# Substitutions in a nanobody against a YokE-like PH domain protein

The nanobody covered a patch of β-strands and adjoining loops on a YokE-like PH domain-containing protein from Macrococcus. This surface combined aliphatic and aromatic side chains with exposed backbone and a few charged groups. All structures and binding effects described here were predicted by computation, and experiments might show otherwise.

Target sequence: MNKFRQITASELFPTEQLGPEIYGTVHFQVGETSEFSGAYITTNERLFMNVDMGEKVYERVVGYNEMNDASLTDDGVLLDFHMGGIPMTNITKGDAEEFVDFVNHQIEKVKERQNKV

Starting nanobody: EVQLVESGGGVVQPGGSLRLSCAASGFTSDWLTNYWYRQAAGIERELIATILDGLPTYYVDSVKGRFTISRDNSENTMYLQMNSLRAEDTGLYYCARNYLFSPNEIYWGQGTLVTVSS

In silico complex, binder last:
């Protein structure tokens, strides 16, 4: 369970603050495997996606401008990106509703800035 | 207009080396998993190596320690370095890709032939 590194204050922008995080099973296809342990960590600026690939952890940083929304599902959450959705199921740590509310709030803030033009 | 084009196949003696290349074009996102598959005559296509972005995540047991998958993001090209080749490595080698969001939509190259014979 300690394969995921912690995000340190030195990695954050000066005004950036950590938000909710969730741990669960991430669903996307890599080779013959389609289910991976993962951790999503939010900030007020970006989303850190961490996926356990066995010998190494795949890390991807996503801006909220790349996302359409987040939603609760029967057994987890769905992150809906412009190109498609990635489900996380079997949440083992964190509050899914709090996470989804936080992420959607950040997405709306980005949409409002873009729509002011 | 998506294309994957393999090159670098050929005839080589046992114990020899080859480097395969896969040039990609027409992909609109970098949320991609990249693969090498191979197919020997009369056998179903076999996944042999996987790379996610720049991170190799899988090798089939029969090639571990002998084959290395890699990718050059600046040239949109994927490679398979094959060392210590054996007769059983003979086959058509395919590069493939899928978007992480569309796991059922795999894009295939046409294949490049590798023949290992003395």
């Amino acid at each position: 369970m300690n394969k995921f590194r912690q995000i340190t204050a030195s990695e954050l922008f000066p005004t950036e603050q950590l938000g909710p995080e969730i741990y669960g099973t991430v669903h996307f296809q890599v080779g013959e495997t389609s289910e991976f342990s993962g951790a999503y960590i939010t900030t007020n600026e970006r989303l850190f996606m961490n996926v356990d690939m066995g010998e190494k952890v795949y890390e991807r940083v996503v801006g909220y401008n790349e996302m359409n929304d987040a939603s609760l599902t029967d057994d987890g959450v769905l992150l809906d990106f412009h190109m498609g959705g990635i489900p996380m199921t079997n949440i083992t740590k964190g509050d899914a509703e709090e996470f989804v509310d936080f992420v959607n709030h950040q997405i709306e803030k980005v949409k409002e800035r873009q729509n002011k033009v | 207009e998506v294309q994957l084009v393999e090159s670098g196949g050929g005839v080589v003696q046992p114990g020899g080396s080859l480097r395969l290349s896969c040039a990609a074009s027409g992909f609109t996102s970098d949320w991609l998993t990249n693969y090498w598959y191979r197919q020997a005559a009369g056998i179903e296509r076999e996944l042999i190596a996987t790379i996610l972005d720049g991170l190799p995540t899988y090798y089939v047991d029969s090639v571990k320690g002998r084959f290395t998958i890699s990718r050059d993001n600046s040239e949109n090209t994927m490679y398979l370095q094959m060392n210590s080749l054996r007769a059983e490595d003979t086959g058509l080698y395919y590069c493939a890709r899928n978007y992480l969001f569309s796991p059922n939509e795999i894009y295939w190259g046409q294949g490049t032939l590798v023949t290992v014979s003395s």

Residues are numbered sequentially along each chain, without an antibody numbering scheme. In the starting complex, binder W31 in CDR1 lay against target M49, R60, V62, F81 and I86. CDR2 faced target M53, K56 and Y58, while CDR3 reached target F28, Q29 and the region around M83.

## T33V

Binder T33 in CDR1 touched target V30 and hydrogen-bonded to the backbone of target Q29. Valine improved predicted binding and was carried forward. It gave up the hydrogen bond but still met V30, suggesting that a nonpolar neighbour for that side chain mattered more.

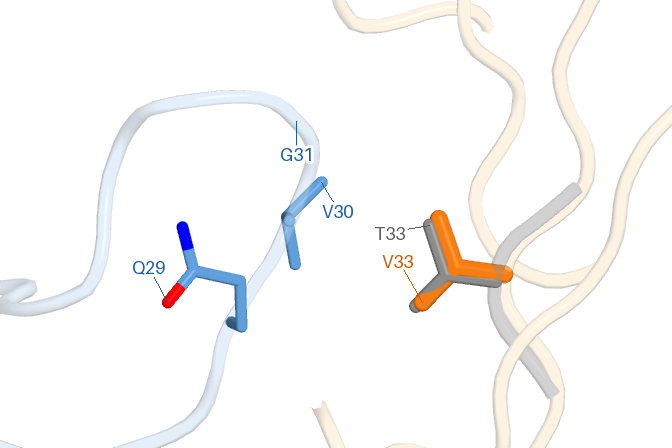
T33V beside target Q29, V30 and G31, with the old side chain gray, the new one orange and target residues blue. Each close-up shows one of several predicted models, with close polar atoms joined by dashes; the description keeps to bonds found in a majority of the models.

## L55F

Phenylalanine replaced binder L55, a CDR2 residue resting on target K56 and Y58. The variant was predicted to bind far more weakly than the best design so far. It could not be placed reliably on the target, perhaps because the rigid ring needed more room than was available.

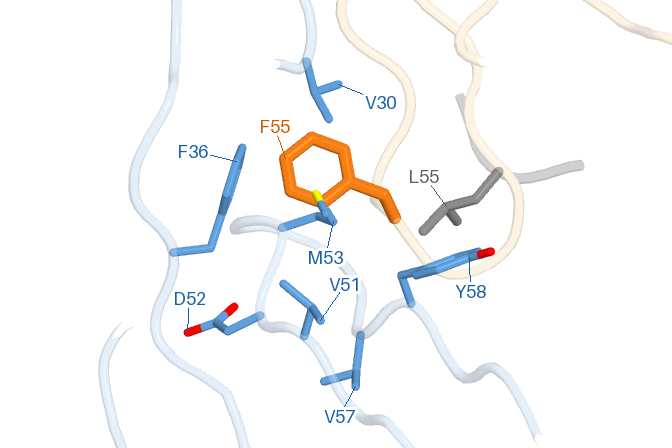
L55F laid onto the earlier design's pose, near target M53, V57 and Y58.

## D53I

Binder D53 in CDR2, which at this stage leaned on target Y58, became isoleucine. Predicted binding was greatly reduced, and no dependable binding geometry emerged. In the starting complex the aspartate had hydrogen-bonded to Y58 and paired with target R60, so these surroundings may suit a polar residue.

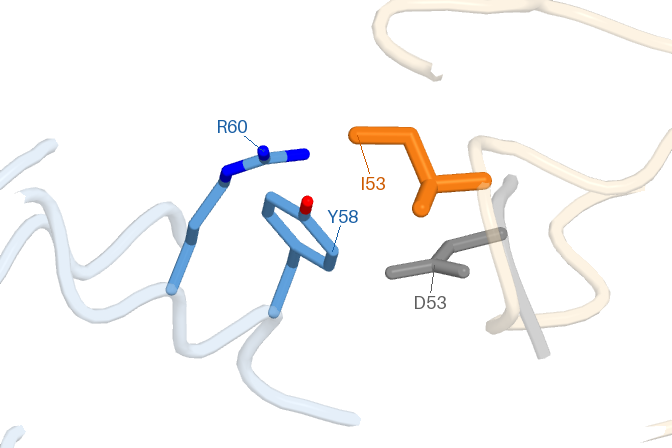
D53I with target Y58 and R60.

## L52Y

Tyrosine was substituted for binder L52, which sat in CDR2 against target M53 and Y58. This was predicted to impair binding severely. The arrangement of the complex became uncertain, possibly because a longer, hydroxyl-bearing ring could not fit where leucine had.

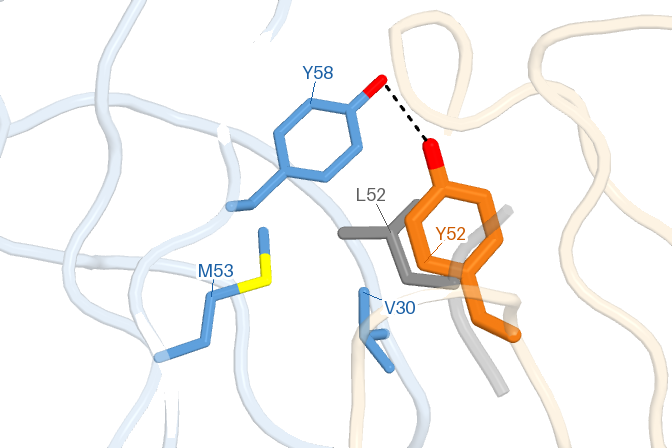
L52Y among target V30, M53 and Y58.

## L55G

Glycine removed the binder L55 side chain that contacted target K56 and Y58. The modelled interface improved, and L55G was retained alongside T33V. Glycine only grazed those residues, but binder P56 now lay against both. Binder L52 also reached target V30, while binder D53 lost its packing with Y58. Less bulk, or greater backbone freedom, may have let the loop settle more favourably.

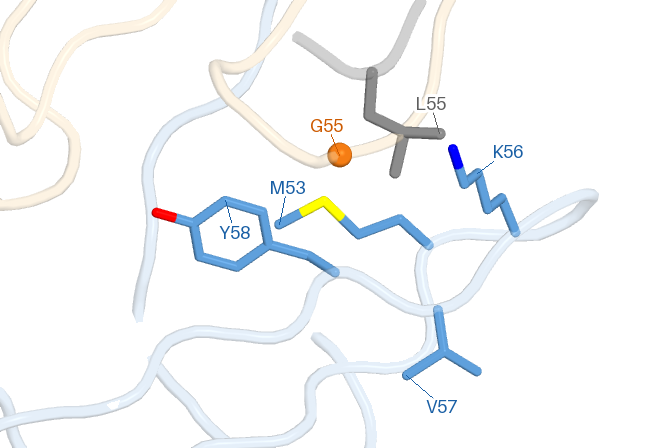
L55G near target M53, K56 and Y58.

## P56W

Binder P56 in CDR2, in contact with target M53, K56 and Y58, was changed to tryptophan. The variant underperformed the best design so far in silico. Tryptophan kept those neighbours and hydrogen-bonded to the K56 backbone, and binder D53 regained its polar bonds to target Y58 and R60. However, binder L100 parted from Y58. That loss, or the loss of proline's rigidity, may have outweighed the gains.

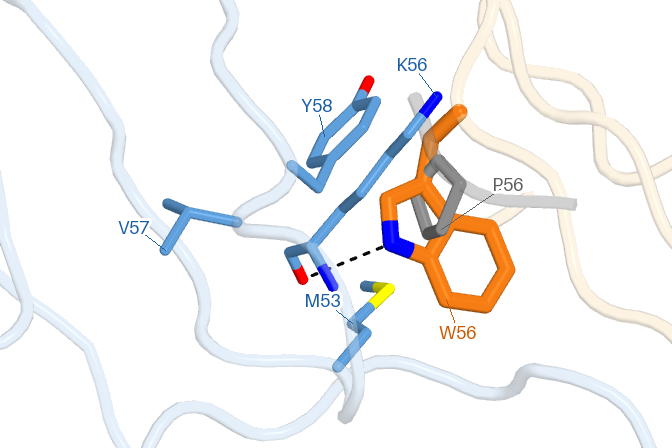
P56W beside target M53, K56 and Y58.

## L100D

Binder L100 in CDR3 touched target F28 and Y58 and shared a backbone hydrogen bond with target Q29. With aspartate here, predicted binding was sharply reduced. D100 kept the F28 and Q29 contacts but left Y58 and formed a salt bridge with target R60, which binder D30 then lost. The variant thus merely exchanged ion pairs, probably while paying to place a charge against an aromatic surface.

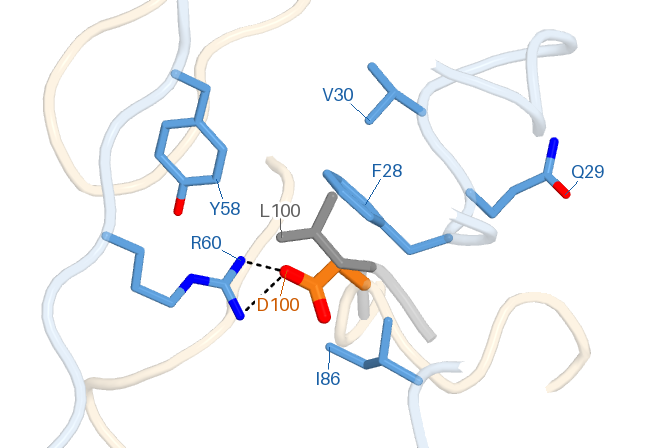
L100D with target F28, Q29, Y58 and R60.

## Y35Q/L52I/L100T

This variant altered every CDR. Binder Y35 had rested on target G31 and hydrogen-bonded to its backbone, L52 had met target V30, M53 and Y58, and L100 had engaged target F28, Q29 and Y58. The modelled interface deteriorated markedly, leaving no trustworthy placement. Weaker packing at several sites was plausible, but no single substitution could be blamed.

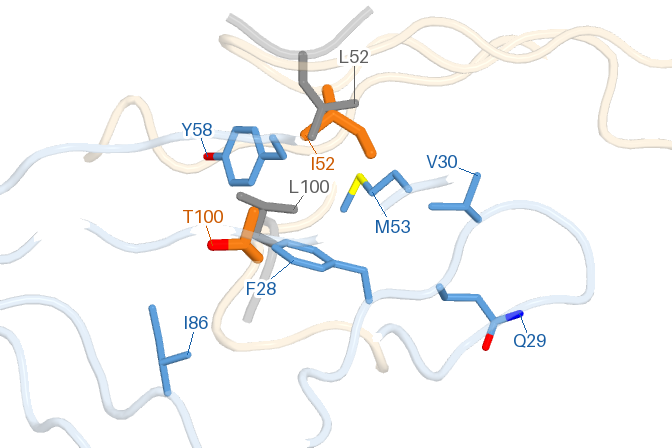
L52I and L100T near target F28, V30, M53 and Y58.

## T50R

Arginine replaced binder T50 in CDR2, which only brushed target V30. The variant was predicted to bind much more weakly. R50 made fuller contact with V30, so the contacts alone did not explain the result, although partly burying a charge there may have been costly.

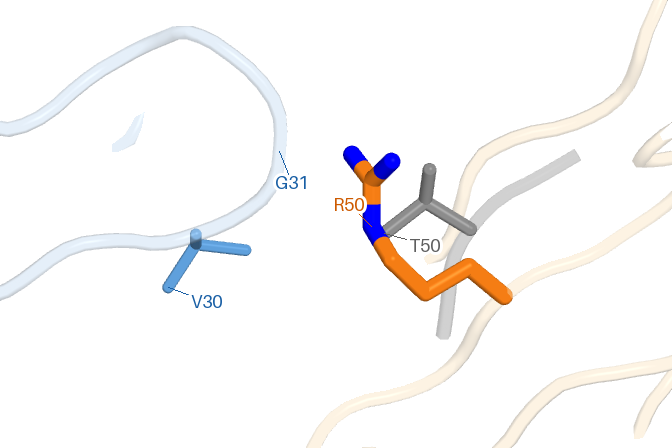
T50R next to target V30 and G31.

## L100V

Binder L100, spanning target F28 and Y58 and bonded to the Q29 backbone, was shortened to valine. Predicted binding was reduced. Only the F28 contact remained, which suggested that valine had suitable chemistry but too little reach.

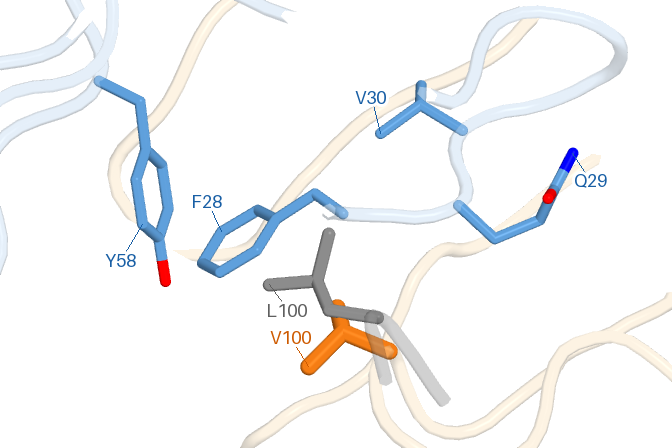
L100V with target F28, Q29 and Y58.

## T50F/L100V/S102R

In the best design so far, binder T50 skimmed target V30, L100 engaged target F28, Q29 and Y58, and S102 in CDR3 had no consistent partner. Together, these substitutions were predicted to improve binding, and all were carried forward.

F50 covered target V30 and G31, V100 held F28 and Q29 but not Y58, and R102 hydrogen-bonded to the backbone of target M83. Binder Y99 also met M83, whereas binder L52 left V30 and P56 left target K56 and Y58. Because L100V alone had been unfavourable, the gain probably came from F50, R102 or both.

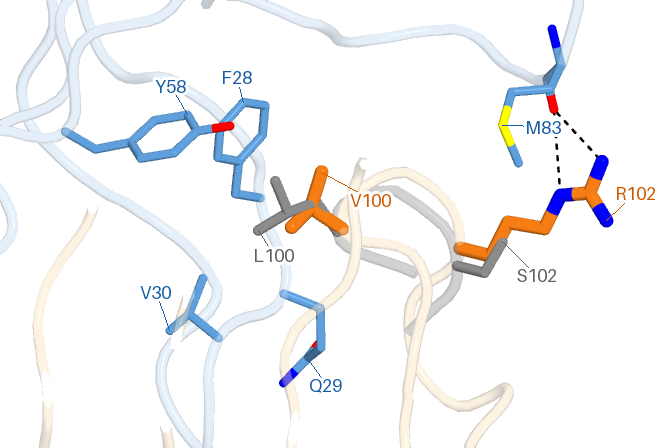
L100V and S102R with target F28, Q29, Y58 and M83.

## L52F/V100Q/R102L

Before these substitutions, binder L52 contacted target M53 and Y58, V100 contacted target F28 and Q29, and R102 bonded to the target M83 backbone. The variant underperformed by a wide margin in silico, and its position on the target was unresolved. Crowding at position 52 would be consistent with L52Y, although the other changes could also have contributed.

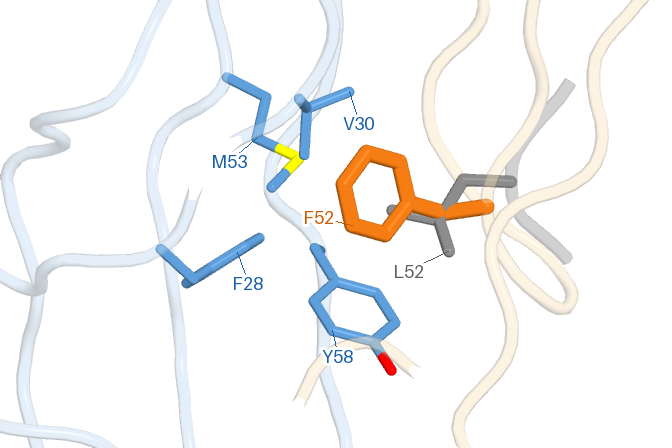
L52F among target F28, V30, M53 and Y58.

## V100L

Binder V100, touching target F28 and bonded to the Q29 backbone, reverted to leucine. This variant was predicted to bind more tightly and became the best design so far. Leucine recovered target Y58, and binder N98 took over from P103 in packing against Q29. As with L100V, the comparison suggested a benefit from bridging both aromatic rings.

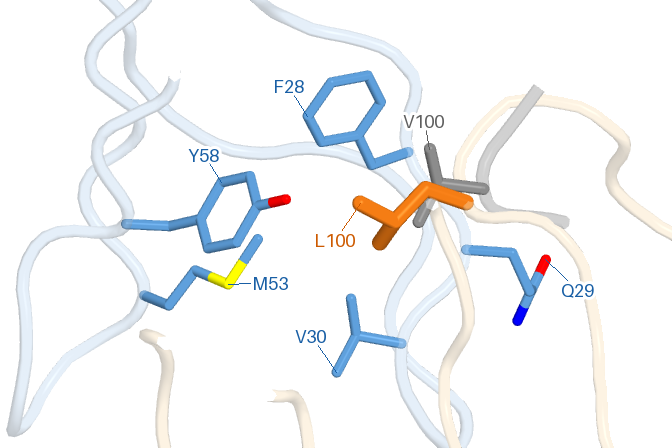
V100L beside target F28, Q29 and Y58.

## G55R

Binder G55, in marginal contact with target K56 and Y58, became arginine. The substitution was predicted to impair binding. It put a positive charge near K56, and although binder D53 regained its bonds to target Y58 and R60, binder P56 and N98 lost packing with target M53 and Q29, respectively. Repulsion probably added to this position's apparent intolerance of bulk.

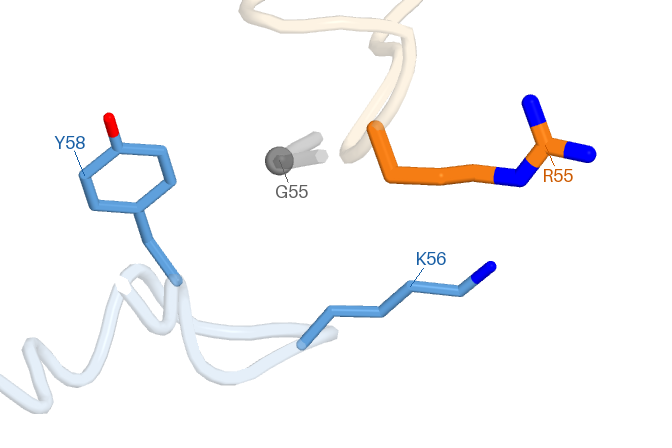
G55R near target K56 and Y58.

## D30T

Threonine replaced binder D30 in CDR1, the salt-bridge partner of target R60. The modelled interface deteriorated. T30 hydrogen-bonded to R60 through both side chain and backbone, but neutral bonds apparently did not make up for the ion pair. Binder S29 and N98 also lost packing with target M83 and Q29, while binder P56 regained target Y58.

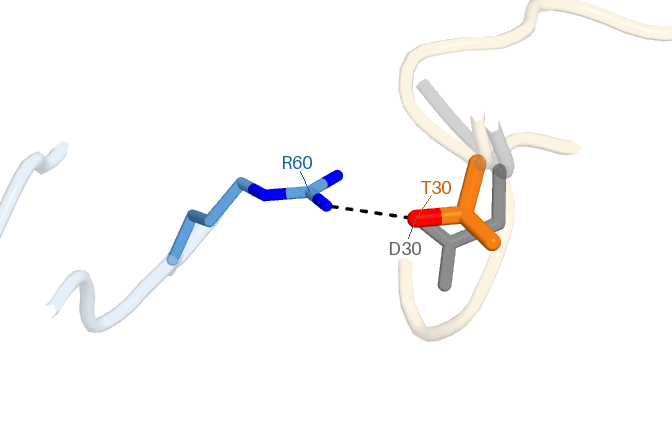
D30T with target R60.

## D30S/G54T/N98Q

Binder D30 had paired with target R60, G54 in CDR2 had lightly touched target K56, Y58 and E59, and N98 in CDR3 had rested on target Q29 and bonded to its backbone. Predicted binding was greatly reduced by the combination. S30 offered R60 only a hydrogen bond, Q98 lost the backbone bond, and binder P56 left target M53. New contacts from T54 to Y58, and from binder D53 to Y58 and R60, seemingly did not compensate, though the individual effects could not be separated.

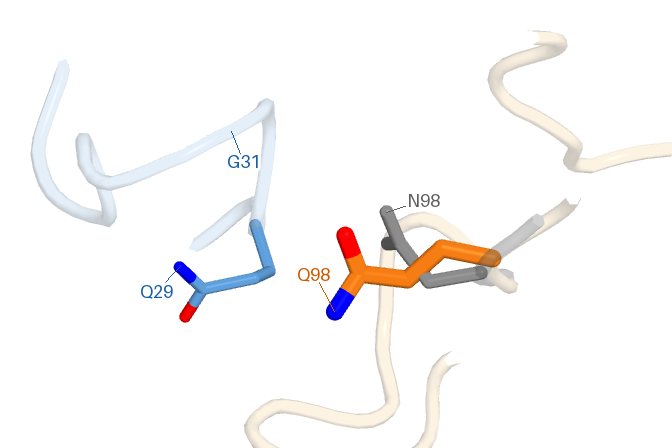
N98Q beside target Q29 and G31.

## The design carrying T33V/T50F/L55G/S102R

The best design overall was the one produced by V100L. It was predicted to bind far more tightly than the starting nanobody, and its interface was modelled with confidence.

Final sequence: EVQLVESGGGVVQPGGSLRLSCAASGFTSDWLVNYWYRQAAGIERELIAFILDGGPTYYVDSVKGRFTISRDNSENTMYLQMNSLRAEDTGLYYCARNYLFRPNEIYWGQGTLVTVSS

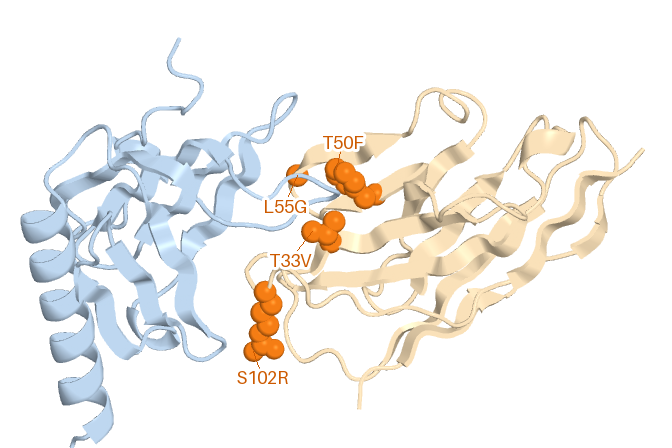
The final complex, with the target pale blue, the binder pale orange and side chains that differ from the start as orange spheres.

## What the predictions favoured

The favoured interface was largely hydrophobic. Binder W31 lay against target F28, M49, R60, V62 and I86, and binder F101 against target M83, G84 and I86, although neither was varied. The predictions preferred leucine at binder position 100, spanning target F28 and Y58, and at 52, against target M53 and Y58. Valine at 33 suited target V30, and glycine did best at 55. F50 and R102 were supported only jointly, and of these only F50 kept a clear contact in the final complex.

Around this core, the predictions favoured aspartate at binder position 30, opposite target R60, and aspartate over isoleucine at 53. Binder Y35 and N98 supplied hydrogen bonds to the target backbone at G31 and Q29, but were never varied alone. The changes to avoid in the binder were aromatic rings at 52, bulky or positive side chains at 55, tryptophan at 56, arginine at 50, and shorter or charged residues at 100.